# Swapping side chains on a minibinder for a heavy metal sensor

The target is a periplasmic heavy metal sensor from Reichenbachiella, or possibly one domain of it. Its binding site is mostly helical, with greasy side chains set among many lysines and arginines. The binder has 66 residues and meets the site with three helices.

Target sequence: MKSNLTNSIMIIVLLISTSAFAKAQRGPSPEARKKLEAAKIGLISERLMLTPEQAQKFWPIYNEYSQKRRANHEAFRKKRREYNPETASDSETKDLLTLGRETKKREFDLDKEYSERMLSVIDSKQLLSLHQAERDFKEKLLRHLEQRRKGRQGNKPNEDKQKLHHQDQKSLR

Starting binder: RRLSRSERRRRRLRRLIRLIIALINGEDFEIAVDDFLNDDDGGDGDDEEYIEEILDIIIEVIEALA

Predicted complex (target, then binder):
Amino acid sequence: MKSNLTNSIMIIVLLISTSAFAKAQRGPSPEARKKLEAAKIGLISERLMLTPEQAQKFWPIYNEYSQKRRANHEAFRKKRREYNPETASDSETKDLLTLGRETKKREFDLDKEYSERMLSVIDSKQLLSLHQAERDFKEKLLRHLEQRRKGRQGNKPNEDKQKLHHQDQKSLR
Amino acid sequence: RRLSRSERRRRRLRRLIRLIIALINGEDFEIAVDDFLNDDDGGDGDDEEYIEEILDIIIEVIEALA
């Protein structure tokens, strides 16, 4: 009797584990995702110089903001993926343009609402530091990705960093 | 259904280019990275090493800025 229950529990644990593993096959490992999240938390905490009290109140607000931003972009991402410019009707194209504008409007509204909520916990210099950290990350990441893209194109990349510098200035917008 | 090596290379390049365009257009890095990680562009699982390689670059950049 006890060994049948133990076997059933082991089978259930194995089934749960294999299901999670099968779903993870479409992307990076759970360990890599956790490492990314930890790195992001570390960057923001250090750049804003969050006190322990601020961190306790800030992170729930920031995480809710991030979730809502991802949800806002999900419908647009799905629609763009399904869109085929060679077969799409004019109506389908106009709908995608409209959804894009609506997504940008909601992004602005979310930024405004959550900036006000963050400022109830952190000061304005800390909020500016959050935006600067994001800008610095975008600029550095874009430079690395462009270098990687050009390196895979050919044998003799030589001027890639100068091109990334120009793109960095345009990205500041 | 198995993709040729050339088709996989083009798909990986398109995925990378979409990430680059998102960053240039001023999208938040979380959204752009999330789109990259969850891009359902007909892959059959062969892209796992590529995706983790790009994610390692992302993590290195974050850590260098900390």
């Amino acid at each position: 009797m006890k060994s049948n229950l133990t076997n059933s529990i082991m089978i259930i644990v194995l089934l749960i584990s294999t299901s999670a593993f099968a779903k993870a096959q479409r992307g990076p490992s759970p360990e890599a995702r956790k490492k990314l999240e930890a790195a992001k938390i570390g960057l923001i905490s250090e750049r804003l110089m969050l006190t322990p009290e601020q961190a306790q109140k800030f992170w729930p607000i920031y995480n809710e903001y991030s979730q809502k931003r991802r949800a806002n972009h999900e419908a647009f991402r799905k629609k763009r993926r399904e869109y085929n410019p060679e077969t799409a009707s004019d109506s389908e194209t106009k709908d995608l343009l409209t959804l894009g504008r609506e997504t940008k409007k909601r992004e602005f509204d979310l930024d405004k609402e959550y900036s006000e909520r963050m400022l109830s916990v952190i000061d304005s210099k800390q909020l500016l530091s959050l935006h600067q950290a994001e800008r610095d990350f975008k600029e550095k990441l874009l430079r690395h990705l462009e270098q990687r893209r050009k390196g895979r194109q050919g044998n003799k990349p030589n001027e890639d960093k100068q091109k990334l510098h120009h793109q960095d200035q345009k990205s500041l917008r | 259904r198995r993709l040729s090596r050339s088709e996989r290379r083009r798909r990986r390049l398109r995925r990378l280019i979409r990430l680059i365009i998102a960053l240039i257009n001023g999208e938040d890095f979380e959204i752009a990275v999330d789109d990259f990680l969850n891009d359902d562009d007909g892959g059959d699982g062969d892209d796992e090493e590529y995706i983790e390689e790009i994610l390692d670059i992302i993590i290195e950049v974050i850590e260098a800025l900390a």

Every structure and binding effect here is inferred by computation, not observed in an experiment. Each variant is built from the best design so far and compared with it. All swaps are in the binder.

## 1. What does p.Ile20Glu + p.Gly26Trp + p.Ile62Met do?

Binder Ile20 rests on target Leu142 and Leu145, Gly26 grazes target Lys138, and Ile62 sits against target Ala39, Leu43 and Phe137.

Result: The combination is predicted to be damaging, and no reliable complex emerges. Putting a charge against leucines may be costly, but any of the swaps could be responsible.

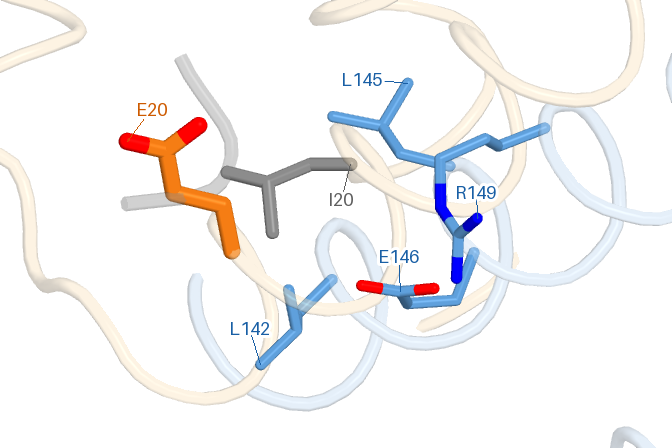
The p.Ile20Glu swap overlaid on the earlier pose near target Leu142 and Leu145, with the old side chain gray, the new one orange and target residues blue. Dashes in these pictures mark polar contacts in a single prediction; the text follows the consensus of the predictions, so the two can differ.

## 2. How does p.Ser6Ala + p.Ile17Gln + p.Leu65Val fare?

Binder Ser6 has no stable contact, and Ile17 brushes target Arg149. Leu65 lies against target Asp136, Phe137 and Lys140, with a backbone hydrogen bond to Arg47.

Result: Predicted binding is improved, and these swaps carry forward. Val65 keeps those contacts and adds target Leu43, while positions 6 and 17 stay peripheral. Binder Ala64 reaches target Lys140, and binder Glu30 pairs with target Arg69. The shorter valine may seat better, though it is not tested alone.

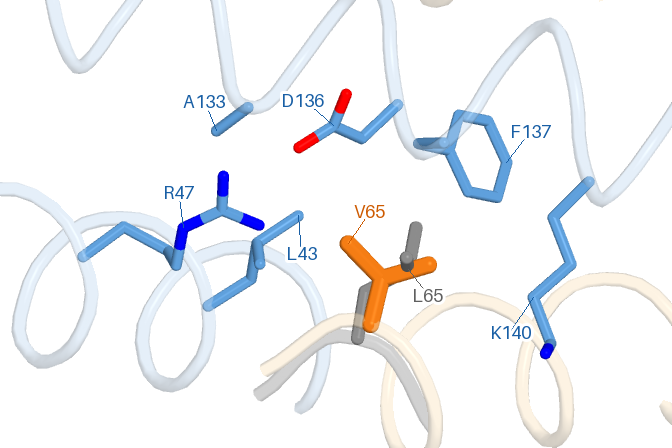
The p.Leu65Val swap among target Leu43, Arg47, Asp136, Phe137 and Lys140.

## 3. What happens with p.Ala66Asn?

Ala66, the binder's last residue, touches target Leu43.

Result: This is a much poorer predicted binder. Asn66 still meets Leu43, but binder Ala64 loses target Lys140. A larger, polar group may sit badly against leucine, although the contacts hardly explain so large a drop.

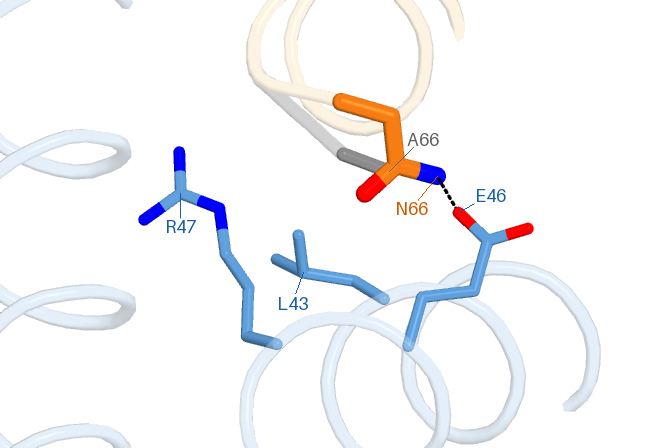
The p.Ala66Asn swap beside target Leu43, Glu46 and Arg47.

## 4. What comes of p.Leu16Gln + p.Glu30Thr + p.Glu48Ser?

Binder Leu16 leans on target Leu145. Glu30 forms salt bridges with target Lys40, Arg69 and Arg70 and a hydrogen bond with Ser66. Glu48 skims target Gln25 and Gly27.

Result: The variant is expected to be a weaker binder. Gln16 only grazes Leu145, Thr30 only grazes Lys40, and Ser48 has no lasting contact. Removing an acid from a basic cluster is a plausible cause, as is the lost greasy contact.

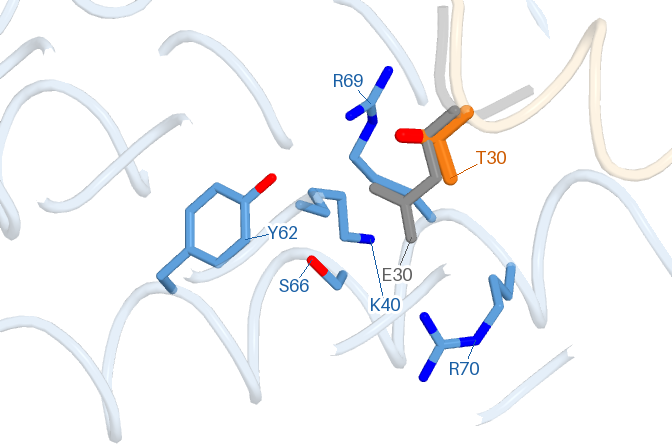
The p.Glu30Thr swap with target Lys40, Ser66, Arg69 and Arg70.

## 5. How does p.Ile62Leu affect the interface?

Binder Ile62 nestles among target Ala39, Lys40, Leu43 and Phe137.

Result: The swap is predicted to be advantageous and is kept. Leu62 holds these contacts except Leu43, and binder Phe29 gains target Lys40. The two side chains are the same size, so shape is the likely reason: leucine branches farther from the backbone and generally suits helices better.

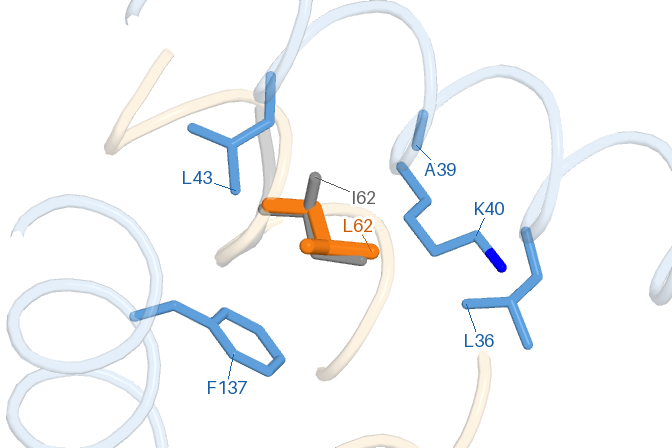
The p.Ile62Leu swap among target Ala39, Lys40, Leu43 and Phe137.

## 6. What does p.Ile24Trp + p.Glu52Trp + p.Ala64Lys do?

Binder Ile24 touches target Leu142, and Ala64 touches target Lys140. Glu52 lies on target Pro28 and hydrogen-bonds to Ser29.

Result: Predicted binding is sharply reduced, with no dependable pose. Bulky rings, lost hydrogen bonds or a lysine facing a lysine could each contribute.

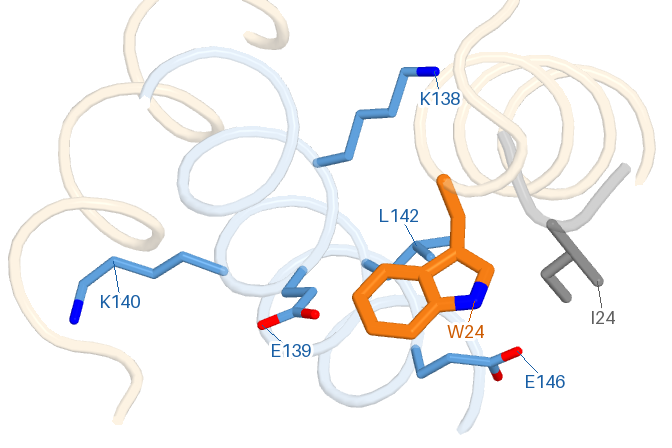
The p.Ile24Trp swap overlaid on the earlier pose near target Lys138, Leu142 and Glu146.

## 7. What is the effect of p.Ile20Phe?

Binder Ile20 fits against target Leu142, Leu145, Glu146 and Arg149.

Result: Phenylalanine makes a poorer predicted binder. It keeps the leucines but loses Glu146 and Arg149, and binder Leu16 also leaves Arg149. Both side chains are hydrophobic, so the flat ring probably just fits this helix surface less well.

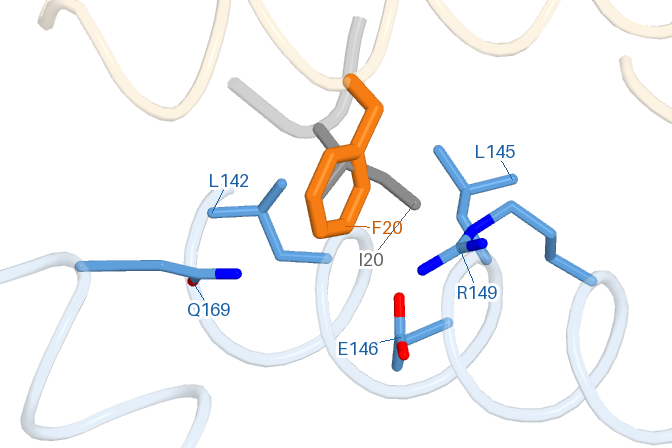
The p.Ile20Phe swap with target Leu142, Leu145, Glu146 and Arg149.

## 8. How does p.Leu37Val + p.Glu52Arg + p.Leu62Val fare?

Binder Leu37 and Glu52 both contact target Pro28, and Glu52 also bonds to target Ser29. Leu62 touches target Ala39, Lys40 and Phe137.

Result: The set is predicted to be very damaging. Val37 and Arg52 both leave Pro28, the Ser29 hydrogen bonds vanish, and Val62 trades Lys40 for Leu43. Binder Glu48 picks up Pro28, but a looser hold on this loop and a smaller residue at 62 may both hurt.

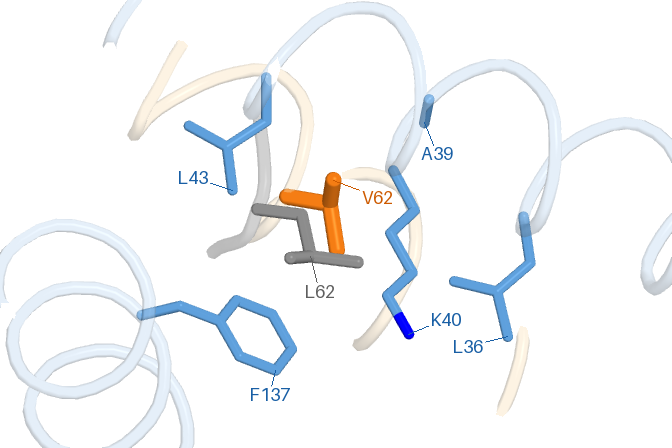
The p.Leu62Val swap among target Ala39, Lys40, Leu43 and Phe137.

## 9. What happens with p.Ile20Tyr + p.Asp34Glu + p.Glu53Asp?

Binder Ile20 spans target Leu142, Leu145, Glu146 and Arg149. Asp34 touches target Arg70 and pairs with Arg77, while Glu53 pairs with target Arg148.

Result: Predicted binding is reduced. Tyr20 retains only Leu142, and binder Leu16 again loses Arg149. Glu34 switches to target Arg33, and Asp53 keeps its salt bridge. The resemblance to variant 7 makes the ring the leading suspect.

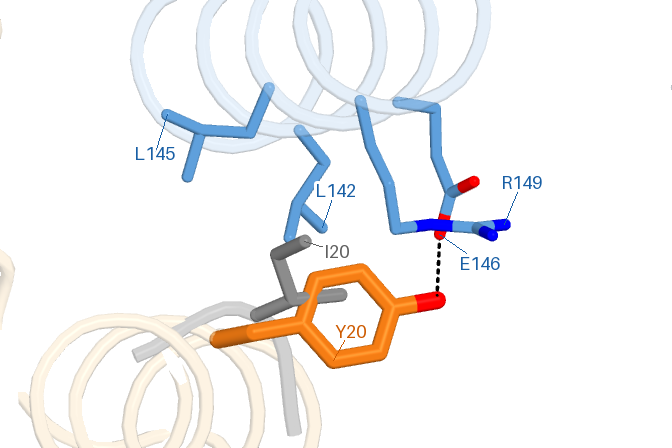
The p.Ile20Tyr swap with target Leu142, Leu145, Glu146 and Arg149.

## 10. What comes of p.Arg5Lys + p.Ile24Lys + p.Val61Thr?

Binder Arg5 has no stable contact, and Ile24 touches target Leu142. Val61 sits among target Phe137, Lys140, Leu141 and His144.

Result: This variant is expected to be a stronger binder and becomes the best design so far. Lys24 still lies on Leu142 and adds a salt bridge to target Glu146. Thr61 keeps valine's contacts and hydrogen-bonds to His144, while Lys5 stays uninvolved. Binder Leu62 regains target Leu43, though a few contacts fade, including that of binder Ile20 with target Leu142. Adding polar bonds while still covering greasy surface probably helps, but the credit cannot be divided.

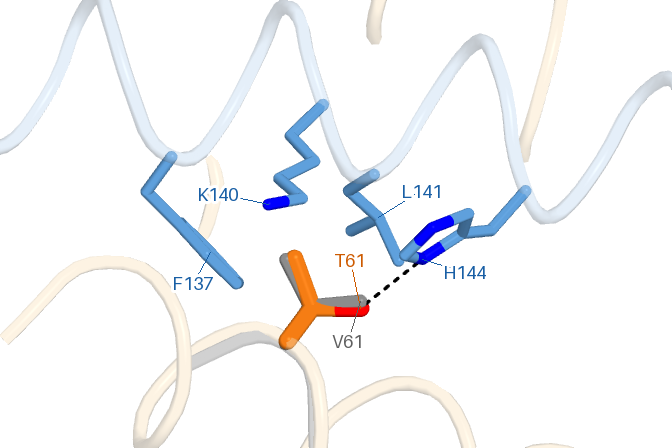
The p.Val61Thr swap among target Phe137, Lys140, Leu141 and His144.

## 11. What is the effect of p.Asp34Glu?

Binder Asp34 now only brushes target Arg70.

Result: The swap is predicted to be tolerated, with no clear gain, and is not kept. The longer Glu34 forms a salt bridge with target Arg33. Such a pair may be worth little if water competes for both charges.

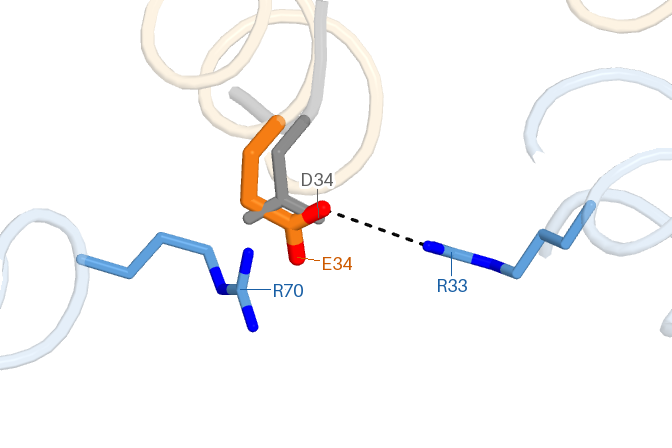
The p.Asp34Glu swap with target Arg33 and Arg70.

## 12. What does p.Leu16Trp + p.Ile31Asn + p.Glu63Phe do?

Binder Leu16 rests on target Leu145 and Arg149, Ile31 touches target His73, and Glu63 grazes target Ala39.

Result: The variant is a poorer predicted binder. Trp16 adds target Glu146, which binder Ile20 loses. Asn31 stays on His73, and Phe63 settles against Ala39. The interface gains contacts overall, so they do not explain the decline.

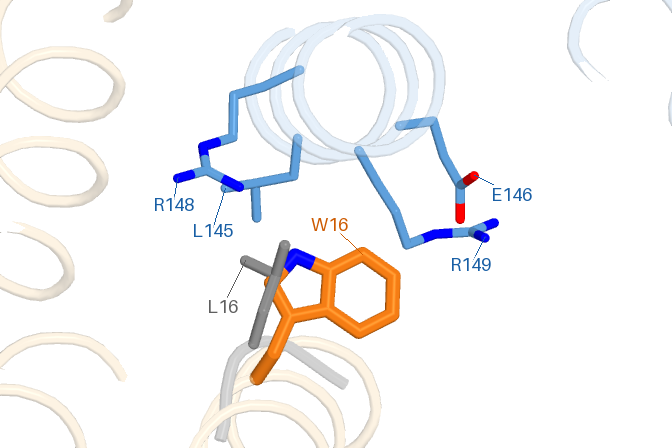
The p.Leu16Trp swap beside target Leu145, Glu146 and Arg149.

## 13. How does p.Leu55Tyr + p.Ile57Trp + p.Ala66Trp fare?

Binder Leu55 tucks against target Pro28, Ala32 and Leu36. Ile57 meets target Arg148, and Ala66 meets target Leu43.

Result: A far weaker binder is expected, and its placement is uncertain. So many large rings may crowd the binder's third helix against the target.

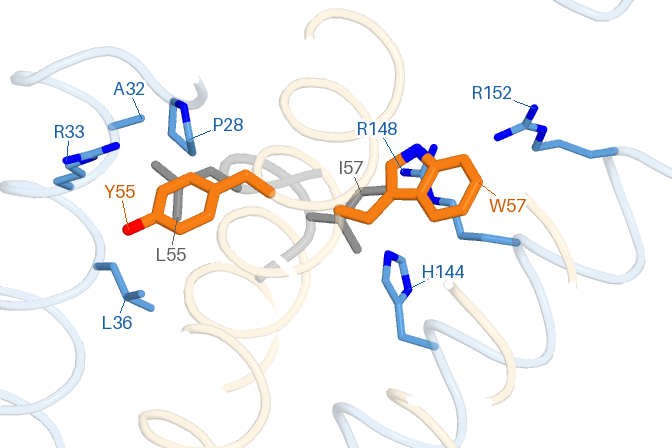
The p.Leu55Tyr and p.Ile57Trp swaps with target Pro28, Ala32, Leu36 and Arg148.

## 14. What happens with p.Leu23Gln + p.Glu30Ile + p.Ile57Phe?

Binder Leu23 covers target Lys138, Leu141 and Leu142, and Ile57 touches target Arg148. Glu30 pairs with target Lys40 and hydrogen-bonds to Tyr62 and Ser66.

Result: These swaps are predicted to be severely damaging and yield no trustworthy complex. A polar residue on a greasy patch and a greasy residue in a polar one are both likely mismatches.

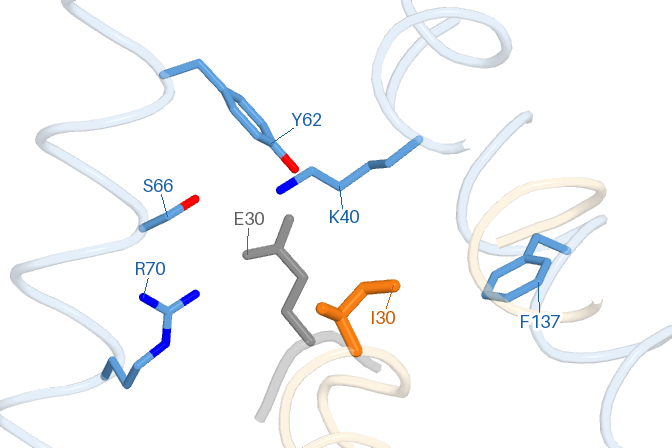
The p.Glu30Ile swap overlaid on the earlier pose near target Lys40, Tyr62 and Ser66.

## 15. How does p.Asn38Glu affect the interface?

Binder Asn38 makes only glancing contact with target Arg26 and Arg33.

Result: Predicted binding is essentially unchanged, so Asn38 stays. Glu38 pairs with target Arg77 but also approaches the like-charged Glu74. Other salt bridges appear, while binder Leu55 loses target Ala32 and Leu36. Gains and losses may cancel.

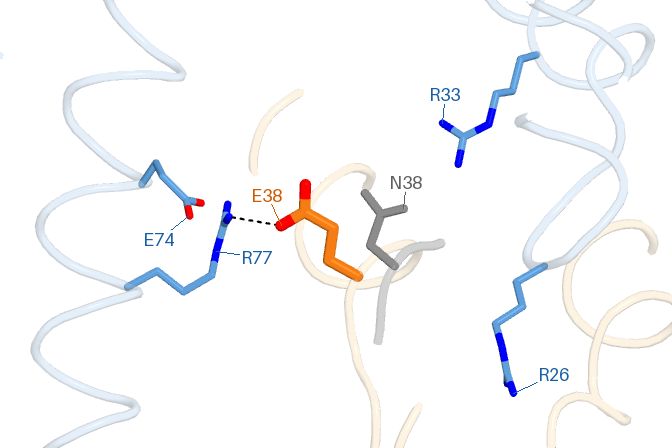
The p.Asn38Glu swap near target Glu74 and Arg77.

## 16. What comes of p.Lys24Ile + p.Leu62Ile + p.Val65Leu?

These swaps restore starting residues. Binder Lys24 touches target Leu142 and pairs with Glu146. Leu62 and Val65 share target Leu43 and Phe137, and Leu62 also reaches Lys40.

Result: Predicted binding is greatly reduced. Ile24 cannot make the salt bridge, Ile62 loses Lys40, and Leu65 loses Leu43. This supports the earlier swaps as a group, though only position 62 has been tested alone.

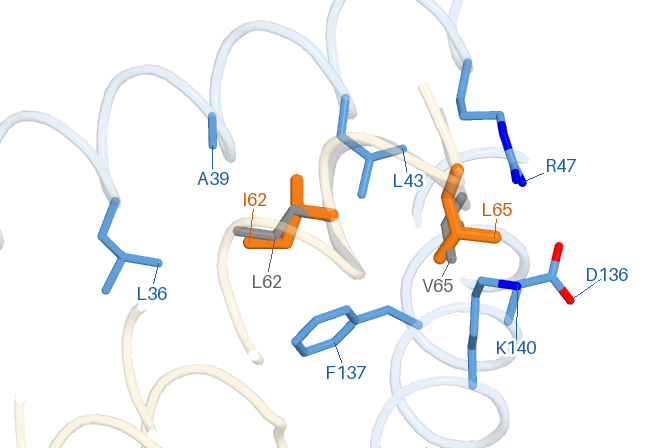
The p.Val65Leu and p.Leu62Ile swaps with target Ala39, Leu43, Phe137 and Lys140.

## 17. What does p.Gln17Leu + p.Leu23Met + p.Ile58Met do?

Binder Gln17 lies on target Arg149, Leu23 on target Lys138, Leu141 and Leu142, and Ile58 on target Phe137 and Leu141.

Result: The variant is expected to be a weaker binder. Leu17 and Met23 keep the same partners, but Met58 exchanges Phe137 for target Leu36. Binder Glu30 loses its bond to target Tyr62 and nears the acidic target Glu37. Flexible methionines may seat the binder less precisely.

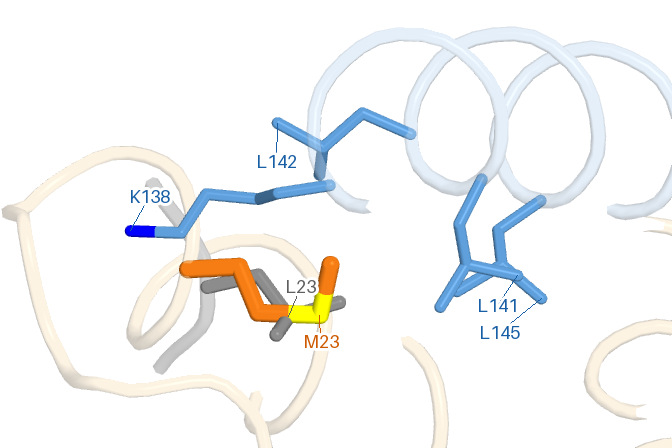
The p.Leu23Met swap with target Lys138, Leu141 and Leu142.

## 18. What is the effect of p.Ile51Val?

Binder Ile51 rests on target Pro28.

Result: Valine is predicted to be tolerated but brings no clear benefit, so Ile51 remains. Val51 still touches Pro28, suggesting that isoleucine's extra carbon matters little here.

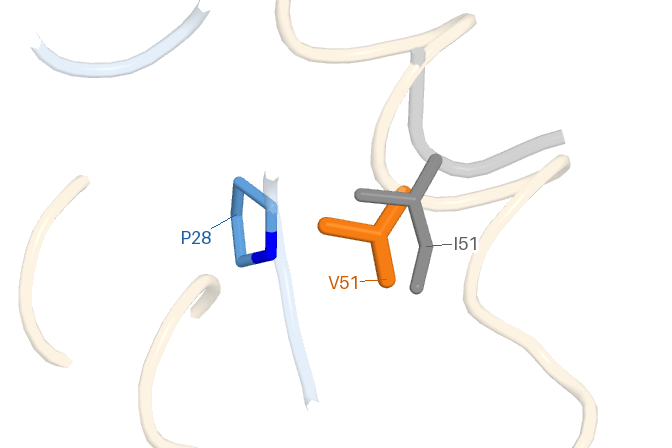
The p.Ile51Val swap beside target Pro28.

## 19. How does p.Glu30Lys + p.Glu52Gln + p.Ile57Tyr fare?

Binder Glu30 pairs with target Lys40 and bonds to Tyr62 and Ser66. Glu52 holds target Pro28 and Ser29, and Ile57 touches target Arg148.

Result: This is a poorer predicted binder. Lys30 keeps the hydrogen bonds but loses the salt bridge. Gln52 only skims the loop, and Tyr57 stays on Arg148. Giving up acids that face a basic target is a likely cost, though no swap is isolated.

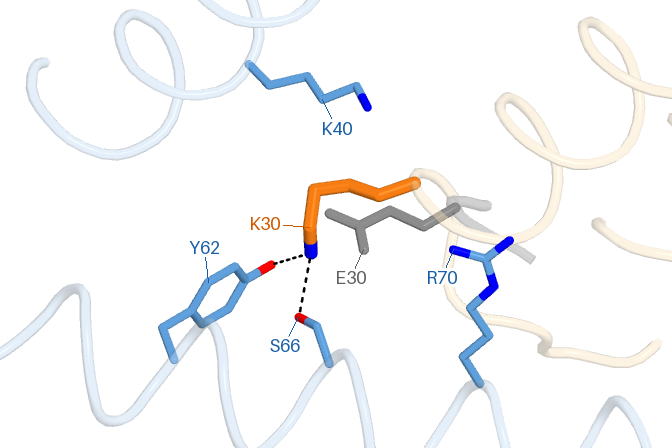
The p.Glu30Lys swap among target Lys40, Tyr62, Ser66 and Arg70.

## The best design overall

Variant 10 is the best design, carrying p.Arg5Lys + p.Ser6Ala + p.Ile17Gln + p.Ile24Lys + p.Val61Thr + p.Ile62Leu + p.Leu65Val. It is a far better predicted binder than the start, and its interface is modelled with confidence.

Final binder: RRLSKAERRRRRLRRLQRLIIALKNGEDFEIAVDDFLNDDDGGDGDDEEYIEEILDIIIETLEAVA

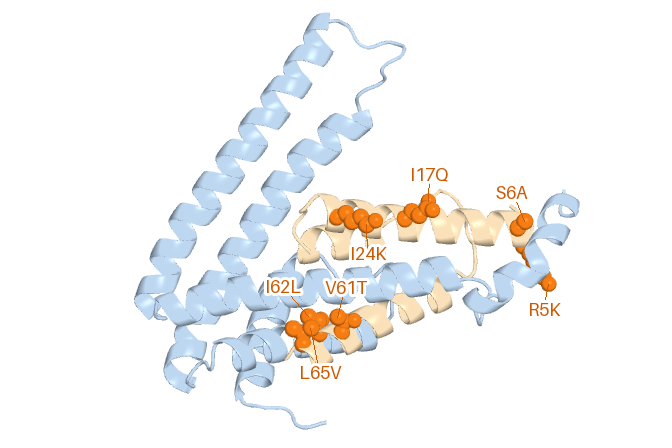
The whole final complex, with the target pale blue, the binder pale orange and side chains that differ from the start as orange spheres.

## What this target wants from a binder

The predictions favor aliphatic side chains of the right shape on the greasy patches. Binder Leu62 and Val65 cover target Leu43 and Phe137, with Ala66 beside them and Ile58 on target Phe137 and Leu141. Binder Leu16, Ile20 and Leu23 line the target helix bearing Leu141, Leu142 and Leu145, and Leu55 covers target Pro28, Ala32 and Leu36. Single swaps give the firmest evidence, favoring leucine over isoleucine at 62, isoleucine over phenylalanine at 20, and alanine over asparagine at 66.

Around that core, the predictions favor polar residues with specific partners: binder Glu30 for target Lys40, Tyr62 and Ser66, Glu52 for target Ser29, Lys24 for target Glu146, and Thr61 for target His144. That evidence comes from combined swaps and is less certain.

The things to avoid are new aromatic rings and the loss of Glu30 or Glu52, since every variant with such a change is a poorer predicted binder. Extra salt bridges from binder positions 34 and 38 bring no clear predicted gain.